The target was a cysteine hydrolase from Pseudonocardiaceae: MRTSQSALVVMDYQEAIAAGCPSTPAALKKTVDAITRARAAQVPVILCRVVLRAGGVGVGAGNAMLSAVARSGAFAPGAPTAEFCAGIGTDEAIVVDKRRISAFAGSDLDGVLRSLEVDTVVLAGLYTSGVVLSTLREAADKDLGAVILSDACADPDPDLHDTLMATVFPTQAVVQDVDSWAVALDGSR

The starting binder was a nanobody, numbered sequentially along its chain: QVQLQESGGGLVQPGGSLRLSCAASGSIFNISFMGWYRQVPGKERELVATISVSGRTLFADSARGRFTISRGNAKNTVYLQMNNLKPEDTAVYYCWSFKMGYGVYSTWGQGTQVTVSS

Folding the sequences together gives this model.
């Protein structure tokens, strides 16, 4: 009998993205706690970040937003704007570079999850209406179970964040705060 | 819209010092990074230094050890202290700012001339 396997997927906790969202300091504190709790329970931690190829290779002109991101240089390899937020520990973490809004699109996340035999993704990220929403939708289309850590996500629009957590995300995920998730995690060991 | 006002450029002898200032105004909420680039006529702009809202800095090799960068109390002003200036530091220095929300917004100042002449 196969037991369920989850991974904590922390998305886009990067300097530039965090600075665009006033709620990030509170969410970052919860995300760091989630990472600590995941490691203590031997749950894999995957850190996803936006890093574009040098010169914006792979970004088509038809994507106006991503084209502007590429031209800014803010997410070029080595850019300080693309560094993980202070406090995100990379020790013993798997790092996945992504190039789109969804953590799956054009990245090796799917392969990493397969190699770890993960059937449930636990999502934390910036912004709730961006990477979290897109990644949840794609995870659902891949028949993955999903948990959203409501207080480890943040969005520049707190009303939009609350709406997604209350109305949209529960149709495809278990929505709970970090403390509730961590208690359930400890009990299942 | 962000507007950048640079000041502090000028003429200095080799070995001297200058302090550049750049103040951001307008829609300054959530400016994430500020910094300085420089341009010598006929060449591309090059990084001199940047500083994040969290205080993390990056310096070009040519500036490391001689220049320091800091943000003011309101985090919408950036200072570049340039010490031990050399003739090769002669350039137009541009303030740069960057913020991200649902989109990306970057802004350049008009530039200030720094001239280091023997």
């Amino acid at each position: 009998m196969r037991t369920s396997q989850s991974a904590l997927v922390v998305m886009d906790y990067q300097e530039a993205i965090a600075a665009g969202c006033p709620s990030t300091p509170a969410a970052l504190k919860k995300t760091v706690d989630a990472i600590t709790r995941a490691r203590a329970a031997q749950v894999p931690v995957i850190l996803c970040r936006v890093v574009l190829r040098a010169g914006g290779v792979g970004v088509g002109a038809g994507n106006a937003m991503l084209s502007a991101v590429a031209r800014s240089g803010a997410f070029a390899p080595g850019a300080p704007t693309a560094e993980f937020c202070a406090g995100i520990g990379t020790d013993e973490a798997i790092v996945v570079d992504k190039r789109r809004i969804s953590a799956f699109a054009g990245s090796d996340l799917d392969g990493v999850l397969r190699s770890l035999e993960v059937d449930t993704v636990v999502l934390a990220g910036l912004y709730t209406s961006g990477v979290v929403l897109s990644t949840l939708r794609e995870a659902a289309d891949k028949d993955l179970g999903a948990v959203i850590l409501s207080d480890a996500c943040a969005d520049p629009d707190p009303d939009l964040h609350d709406t997604l957590m209350a109305t949209v995300f529960p149709t495809q995920a278990v929505v709970q705060d970090v403390d509730s998730w961590a208690v359930a995690l400890d009990g299942s060991r | 819209q962000v507007q950048l006002q640079e000041s502090g450029g000028g003429l200095v002898q080799p070995g001297g010092s200058l302090r550049l200032s750049c103040a951001a105004s307008g829609s300054i909420f959530n400016i994430s990074f500020m910094g300085w680039y420089r341009q010598v006529p006929g060449k591309e702009r090059e990084l001199v230094a940047t500083i994040s809202v969290s205080g993390r800095t990056l310096f070009a090799d040519s500036a490391r050890g001689r220049f320091t960068i800091s943000r003011g109390n309101a985090k919408n002003t950036v200072y570049l202290q340039m010490n031990n200036l050399k003739p090769e530091d002669t350039a137009v220095y541009y303030c740069w700012s960057f913020k991200m929300g649902y989109g990306v917004y970057s802004t350049w100042g008009q530039g200030t001339q720094v001239t280091v002449s023997s």

All structures and effects on binding were computed predictions, presumably reasonable but never measured.

The first variant changed phenylalanine 33 to tyrosine, leucine 58 to valine, phenylalanine 98 to leucine and tyrosine 102 to aspartate. For predicted binding, this was highly detrimental. The original side chains, spread over all three binding loops (CDRs), had covered target residues including Ala16, Pro80, Thr81 and Pro156. The variant could not be placed reliably, so its contacts were unknown.

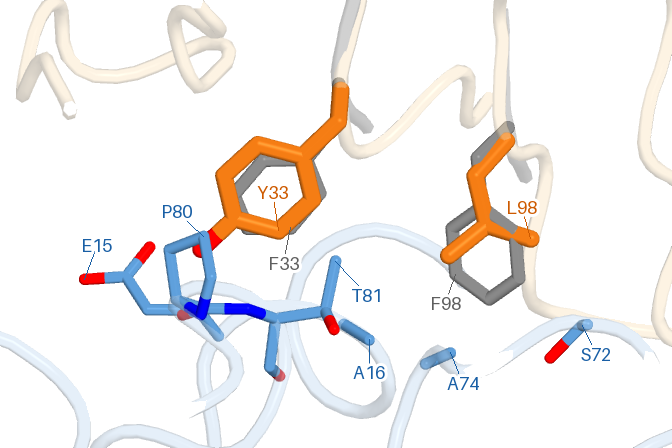
Phenylalanine 33 to tyrosine and phenylalanine 98 to leucine, overlaid on the earlier pose, with old side chains gray, new ones orange and target residues, including Ala16 and Thr81, blue. Throughout, dashed lines are the polar contacts of just the one model drawn; the description keeps to bonds found in a majority of the models.

Changing serine 32 to asparagine and methionine 100 to phenylalanine strengthened the predicted association relative to the starting sequence. In CDR1, Asn32 hydrogen-bonded to the backbone of target Ala19, which serine had only grazed. In CDR3, Phe100 lost target Ala16, kept Ile17 and Phe75, and added Met65, Val69 and Tyr127, suggesting that a ring filled this hydrophobic patch better. Both edits entered the parent sequence, the best design so far.

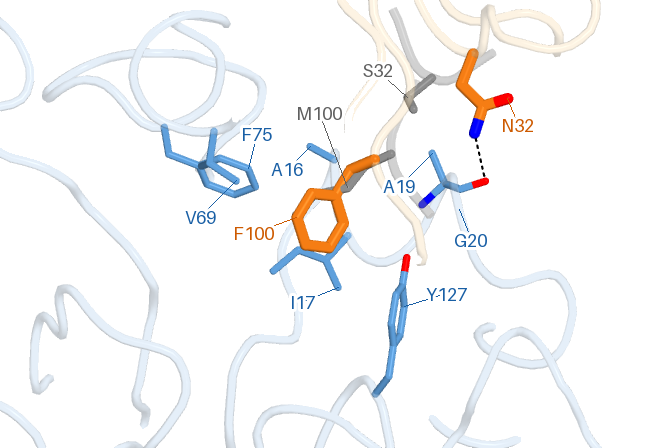
Methionine 100 to phenylalanine and serine 32 to asparagine, with target Ile17, Ala19, Phe75 and Tyr127.

The next variant changed asparagine 32 to serine, leucine 58 to phenylalanine, phenylalanine 100 to methionine and tyrosine 102 to glycine. According to the model, it likely diminished binding greatly. The hydrogen bond to target Ala19 disappeared, Met100 reached fewer residues, and Gly102 lost the tyrosine's hold on target Asp155 through Asp157. The binder also shifted position.

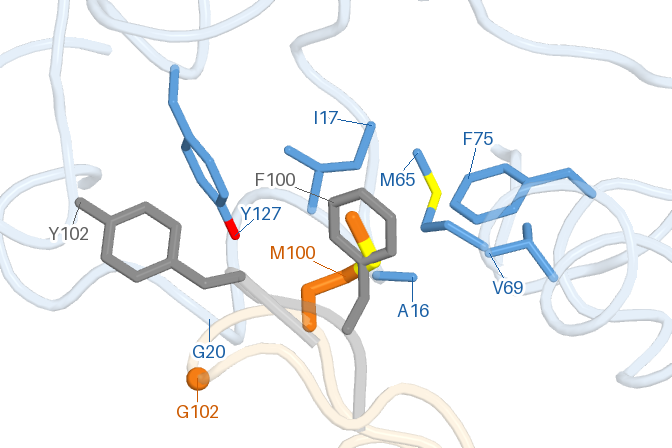
Phenylalanine 100 to methionine and tyrosine 102 to glycine, with target Ile17, Phe75 and Tyr127.

Within CDR3, changing phenylalanine 98 to asparagine and tyrosine 102 to proline strongly disfavored predicted binding. No dependable complex emerged. Phe98 had rested against target Ala16, Ser72 and Ala74, a largely nonpolar surface that probably suited a ring better than a small amide, although losing Tyr102 could also explain the result.

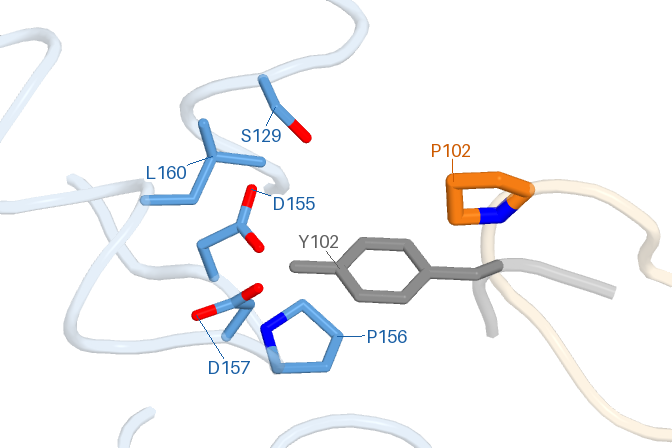
Tyrosine 102 to proline, with target Asp155, Pro156 and Asp157.

For the variant changing asparagine 30 to glycine, glycine 55 to aspartate, tyrosine 105 to glutamate and serine 106 to alanine, predicted affinity declined sharply. Only position 106 touched the target, at Ser72, and that contact survived. Binder Phe100 lost target Met65 and Val69, but the contacts did not account for so large a decline.

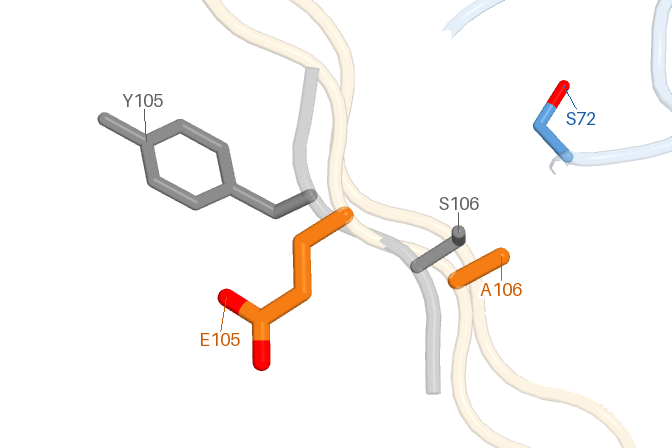
Serine 106 to alanine and tyrosine 105 to glutamate, with target Ser72.

A variant changing threonine 50 to valine, threonine 57 to proline, glycine 103 to leucine and serine 106 to alanine was predicted to be affinity-enhancing. These CDR2 and CDR3 positions behaved as before: 50 brushed target Thr81, 106 lay against target Ser72, and the others made no lasting contact. Elsewhere, binder Tyr102 gained target Tyr127 and framework Trp108 gained target Ser72, while binder Phe100 again lost target Met65 and Val69. The benefit may therefore have been indirect. All four edits joined the parent sequence.

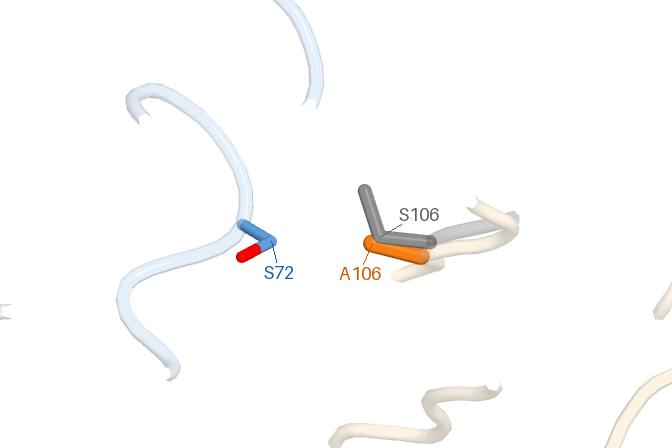
Serine 106 to alanine, with target Ser72.

For predicted binding, changing phenylalanine 29 to proline, asparagine 30 to glycine, valine 50 to threonine and valine 53 to serine was roughly neutral. These CDR1 and CDR2 positions made little or no contact before or after. Losses elsewhere, including the hydrogen bond from binder Asn32, were perhaps offset by a new salt bridge from binder Arg64 to target Glu83. The parent sequence was retained.

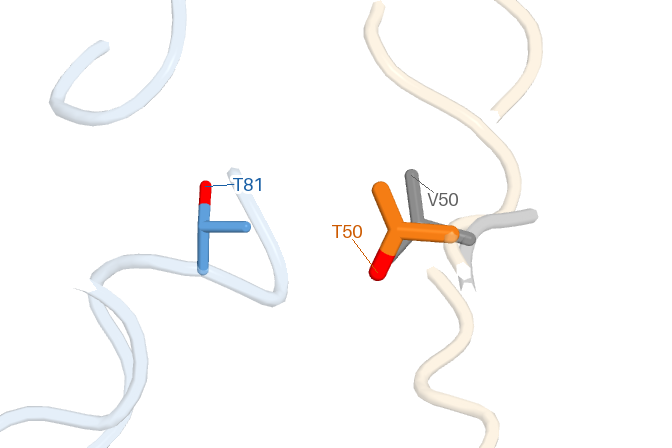
Valine 50 to threonine, with target Thr81.

Relative to the parent sequence, changing tryptophan 96 to tyrosine and phenylalanine 98 to glycine greatly weakened the modelled association. In CDR3, Trp96 had hydrogen-bonded to the backbone of target Ser72 and, like Phe98, covered target Ala74. Shrinking both probably hollowed out the interface, although the variant's placement was uncertain.

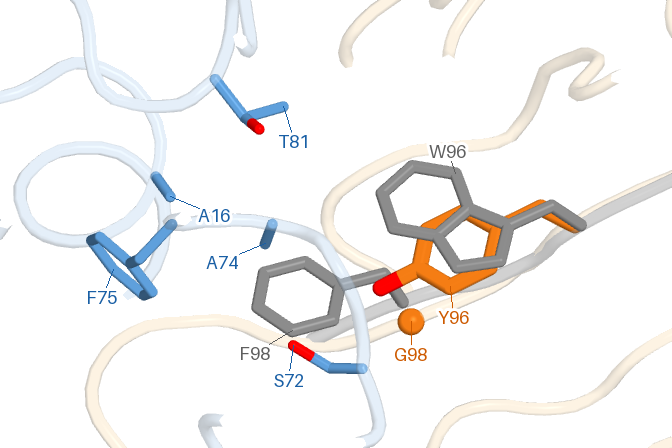
Tryptophan 96 to tyrosine and phenylalanine 98 to glycine, overlaid on the earlier pose, with target Ser72, Ala74 and Thr81.

Changing asparagine 32 to glycine, leucine 58 to arginine, phenylalanine 59 to leucine and tyrosine 102 to valine likely diminished binding, by the model's account. Arg58 in CDR2 gained a salt bridge to target Glu83, but Gly32 let go of target Ala19, and Val102 kept only target Pro156. The new charge pair apparently could not repay the lost packing and hydrogen bonds.

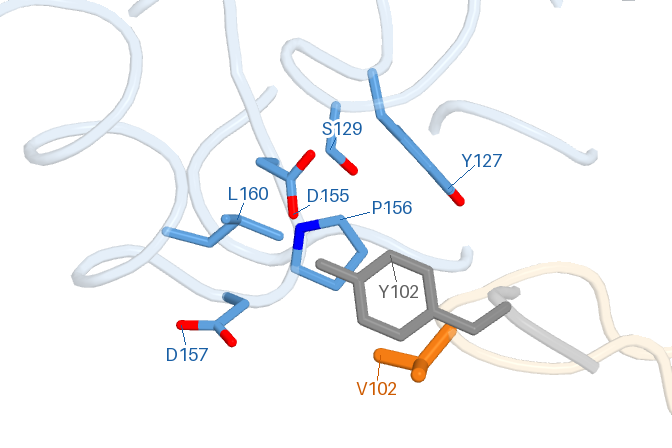
Tyrosine 102 to valine, with target Tyr127, Asp155, Pro156 and Asp157.

Within the binding loops, changing arginine 56 to lysine, phenylalanine 98 to isoleucine, phenylalanine 100 to arginine and tyrosine 102 to aspartate strongly disfavored predicted binding. No reliable arrangement was found. In the parent's geometry, Arg100 would have brought charge against hydrophobic target Ile17 and Phe75, and Asp102 would have faced target Asp155 and Asp157, both plausible penalties.

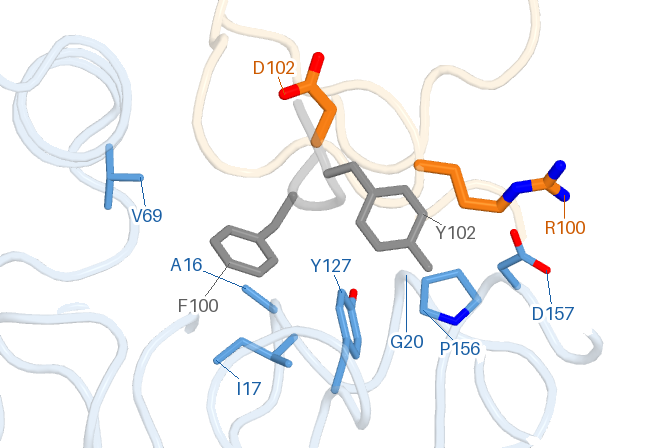
Tyrosine 102 to aspartate and phenylalanine 100 to arginine, with target Ile17, Tyr127 and Asp157.

With phenylalanine 33 changed to leucine and phenylalanine 100 to aspartate, computed affinity fell steeply. Phe33 in CDR1 had spanned target Glu15, Ala16, Ala19 and Thr81. The new contacts could not be established, but leucine offered less surface, and aspartate probably suited the hydrophobic patch around binder position 100 poorly.

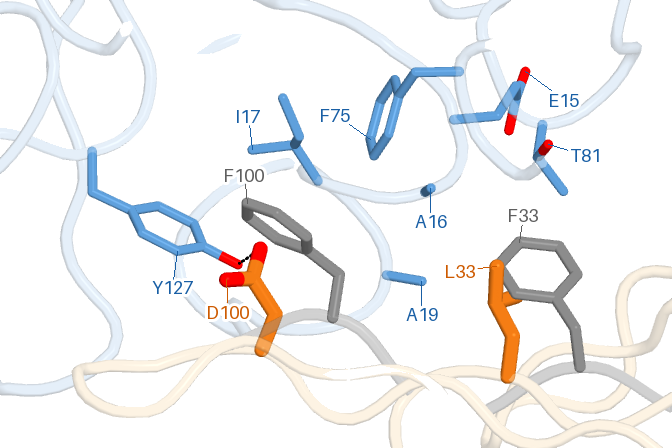
Phenylalanine 100 to aspartate and phenylalanine 33 to leucine, with target Ala16, Ile17 and Phe75.

The variant changing phenylalanine 33 to threonine and tryptophan 96 to tyrosine was classed in the prediction as strongly affinity-reducing. Both original side chains had touched target Thr81. Their smaller replacements may have left that area poorly covered, though no trustworthy structure was available to show it.

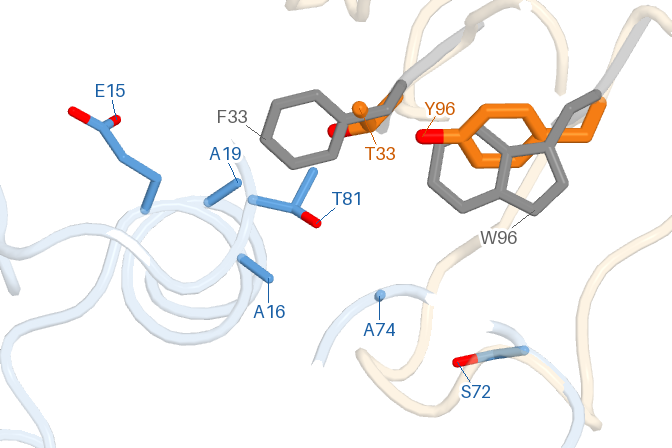
Phenylalanine 33 to threonine and tryptophan 96 to tyrosine, overlaid on the earlier pose, with target Ala16, Ser72 and Thr81.

Changing asparagine 32 to aspartate and leucine 58 to tyrosine was about neutral for predicted binding. Asp32 still touched target Ala19 but lost the hydrogen bond, while Tyr58 kept target Pro80 and exchanged Glu15 for Glu83. Both positions seemed tolerant of some variation, and the parent sequence stayed unchanged.

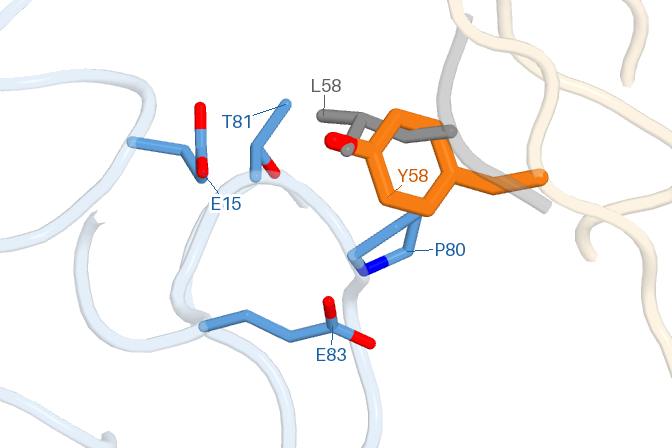
Leucine 58 to tyrosine, with target Glu15, Pro80 and Glu83.

Compared with the parent sequence, changing phenylalanine 98 to valine and glycine 101 to phenylalanine greatly weakened the predicted association. Gly101 in CDR3 had only skimmed target Tyr127. The variant's contacts remained uncertain, but valine may have left a gap over target Ala16, Ser72 and Ala74, and a bulky ring in place of glycine may have strained the loop.

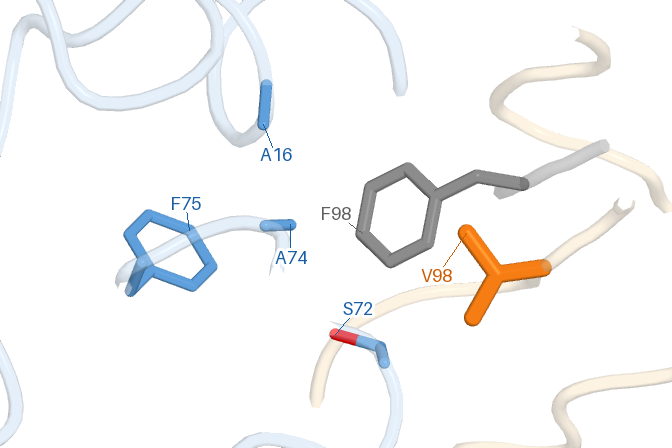
Phenylalanine 98 to valine, with target Ala16, Ser72, Ala74 and Phe75.

Judging from the model, changing arginine 56 to glycine and tyrosine 102 to phenylalanine likely diminished binding. CDR2 lost the salt bridge from Arg56 to target Glu15. Binder Phe102 still lay along target Asp155 through Asp157, but lost target Tyr127 and, lacking a hydroxyl, the hydrogen bonds. Either edit could have been responsible.

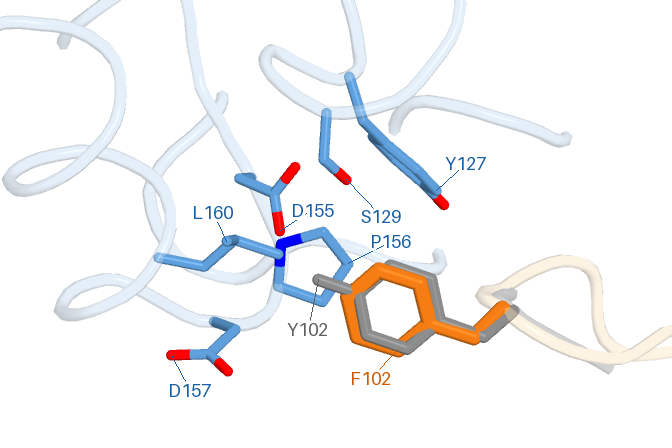
Tyrosine 102 to phenylalanine, with target Tyr127, Asp155, Pro156 and Asp157.

The best design overall was the parent sequence carrying Asn32, Val50, Pro57, Phe100, Leu103 and Ala106. Its interface was modelled with confidence, and it was predicted to bind far better than the starting nanobody.

Its sequence was: QVQLQESGGGLVQPGGSLRLSCAASGSIFNINFMGWYRQVPGKERELVAVISVSGRPLFADSARGRFTISRGNAKNTVYLQMNNLKPEDTAVYYCWSFKFGYLVYATWGQGTQVTVSS

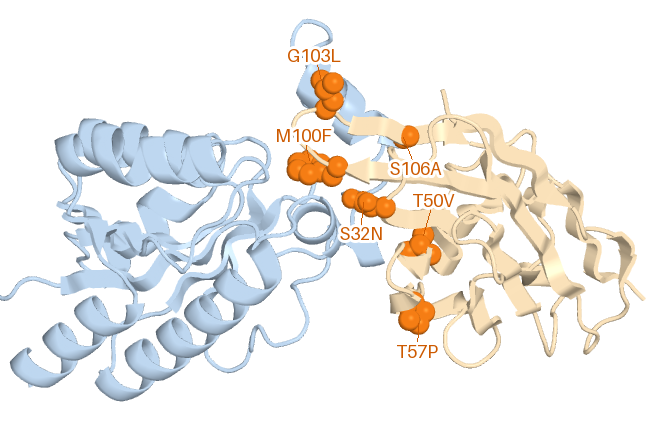
The whole final complex, with the target pale blue, the binder pale orange and the side chains that differed from the start as orange spheres.

Against this target, the predictions favored a largely aromatic binding surface. Binder Phe33, Trp96 and Phe98 together covered the small target residues Ala16, Ala19, Ser72, Ala74 and Thr81. Position 100 appeared to suit a hydrophobic ring against target Ile17, Phe75 and Tyr127, and position 102 a tyrosine that could both pack and hydrogen-bond along target Asp155 through Asp157. Around these, the favored design placed binder Asn32 at the backbone of target Ala19, binder Arg56 at target Glu15 and binder Leu58 on target Pro80, with support from framework Tyr37, Leu47 and Trp108.

The predictions disfavored every variant that replaced Phe33, Trp96, Phe98, Phe100 or Tyr102, including those that put a charge at position 100 or an aspartate at 102. Because edits always came in groups, no single residue's share was isolated, but the pattern favored keeping these five aromatic side chains and varying the positions around them.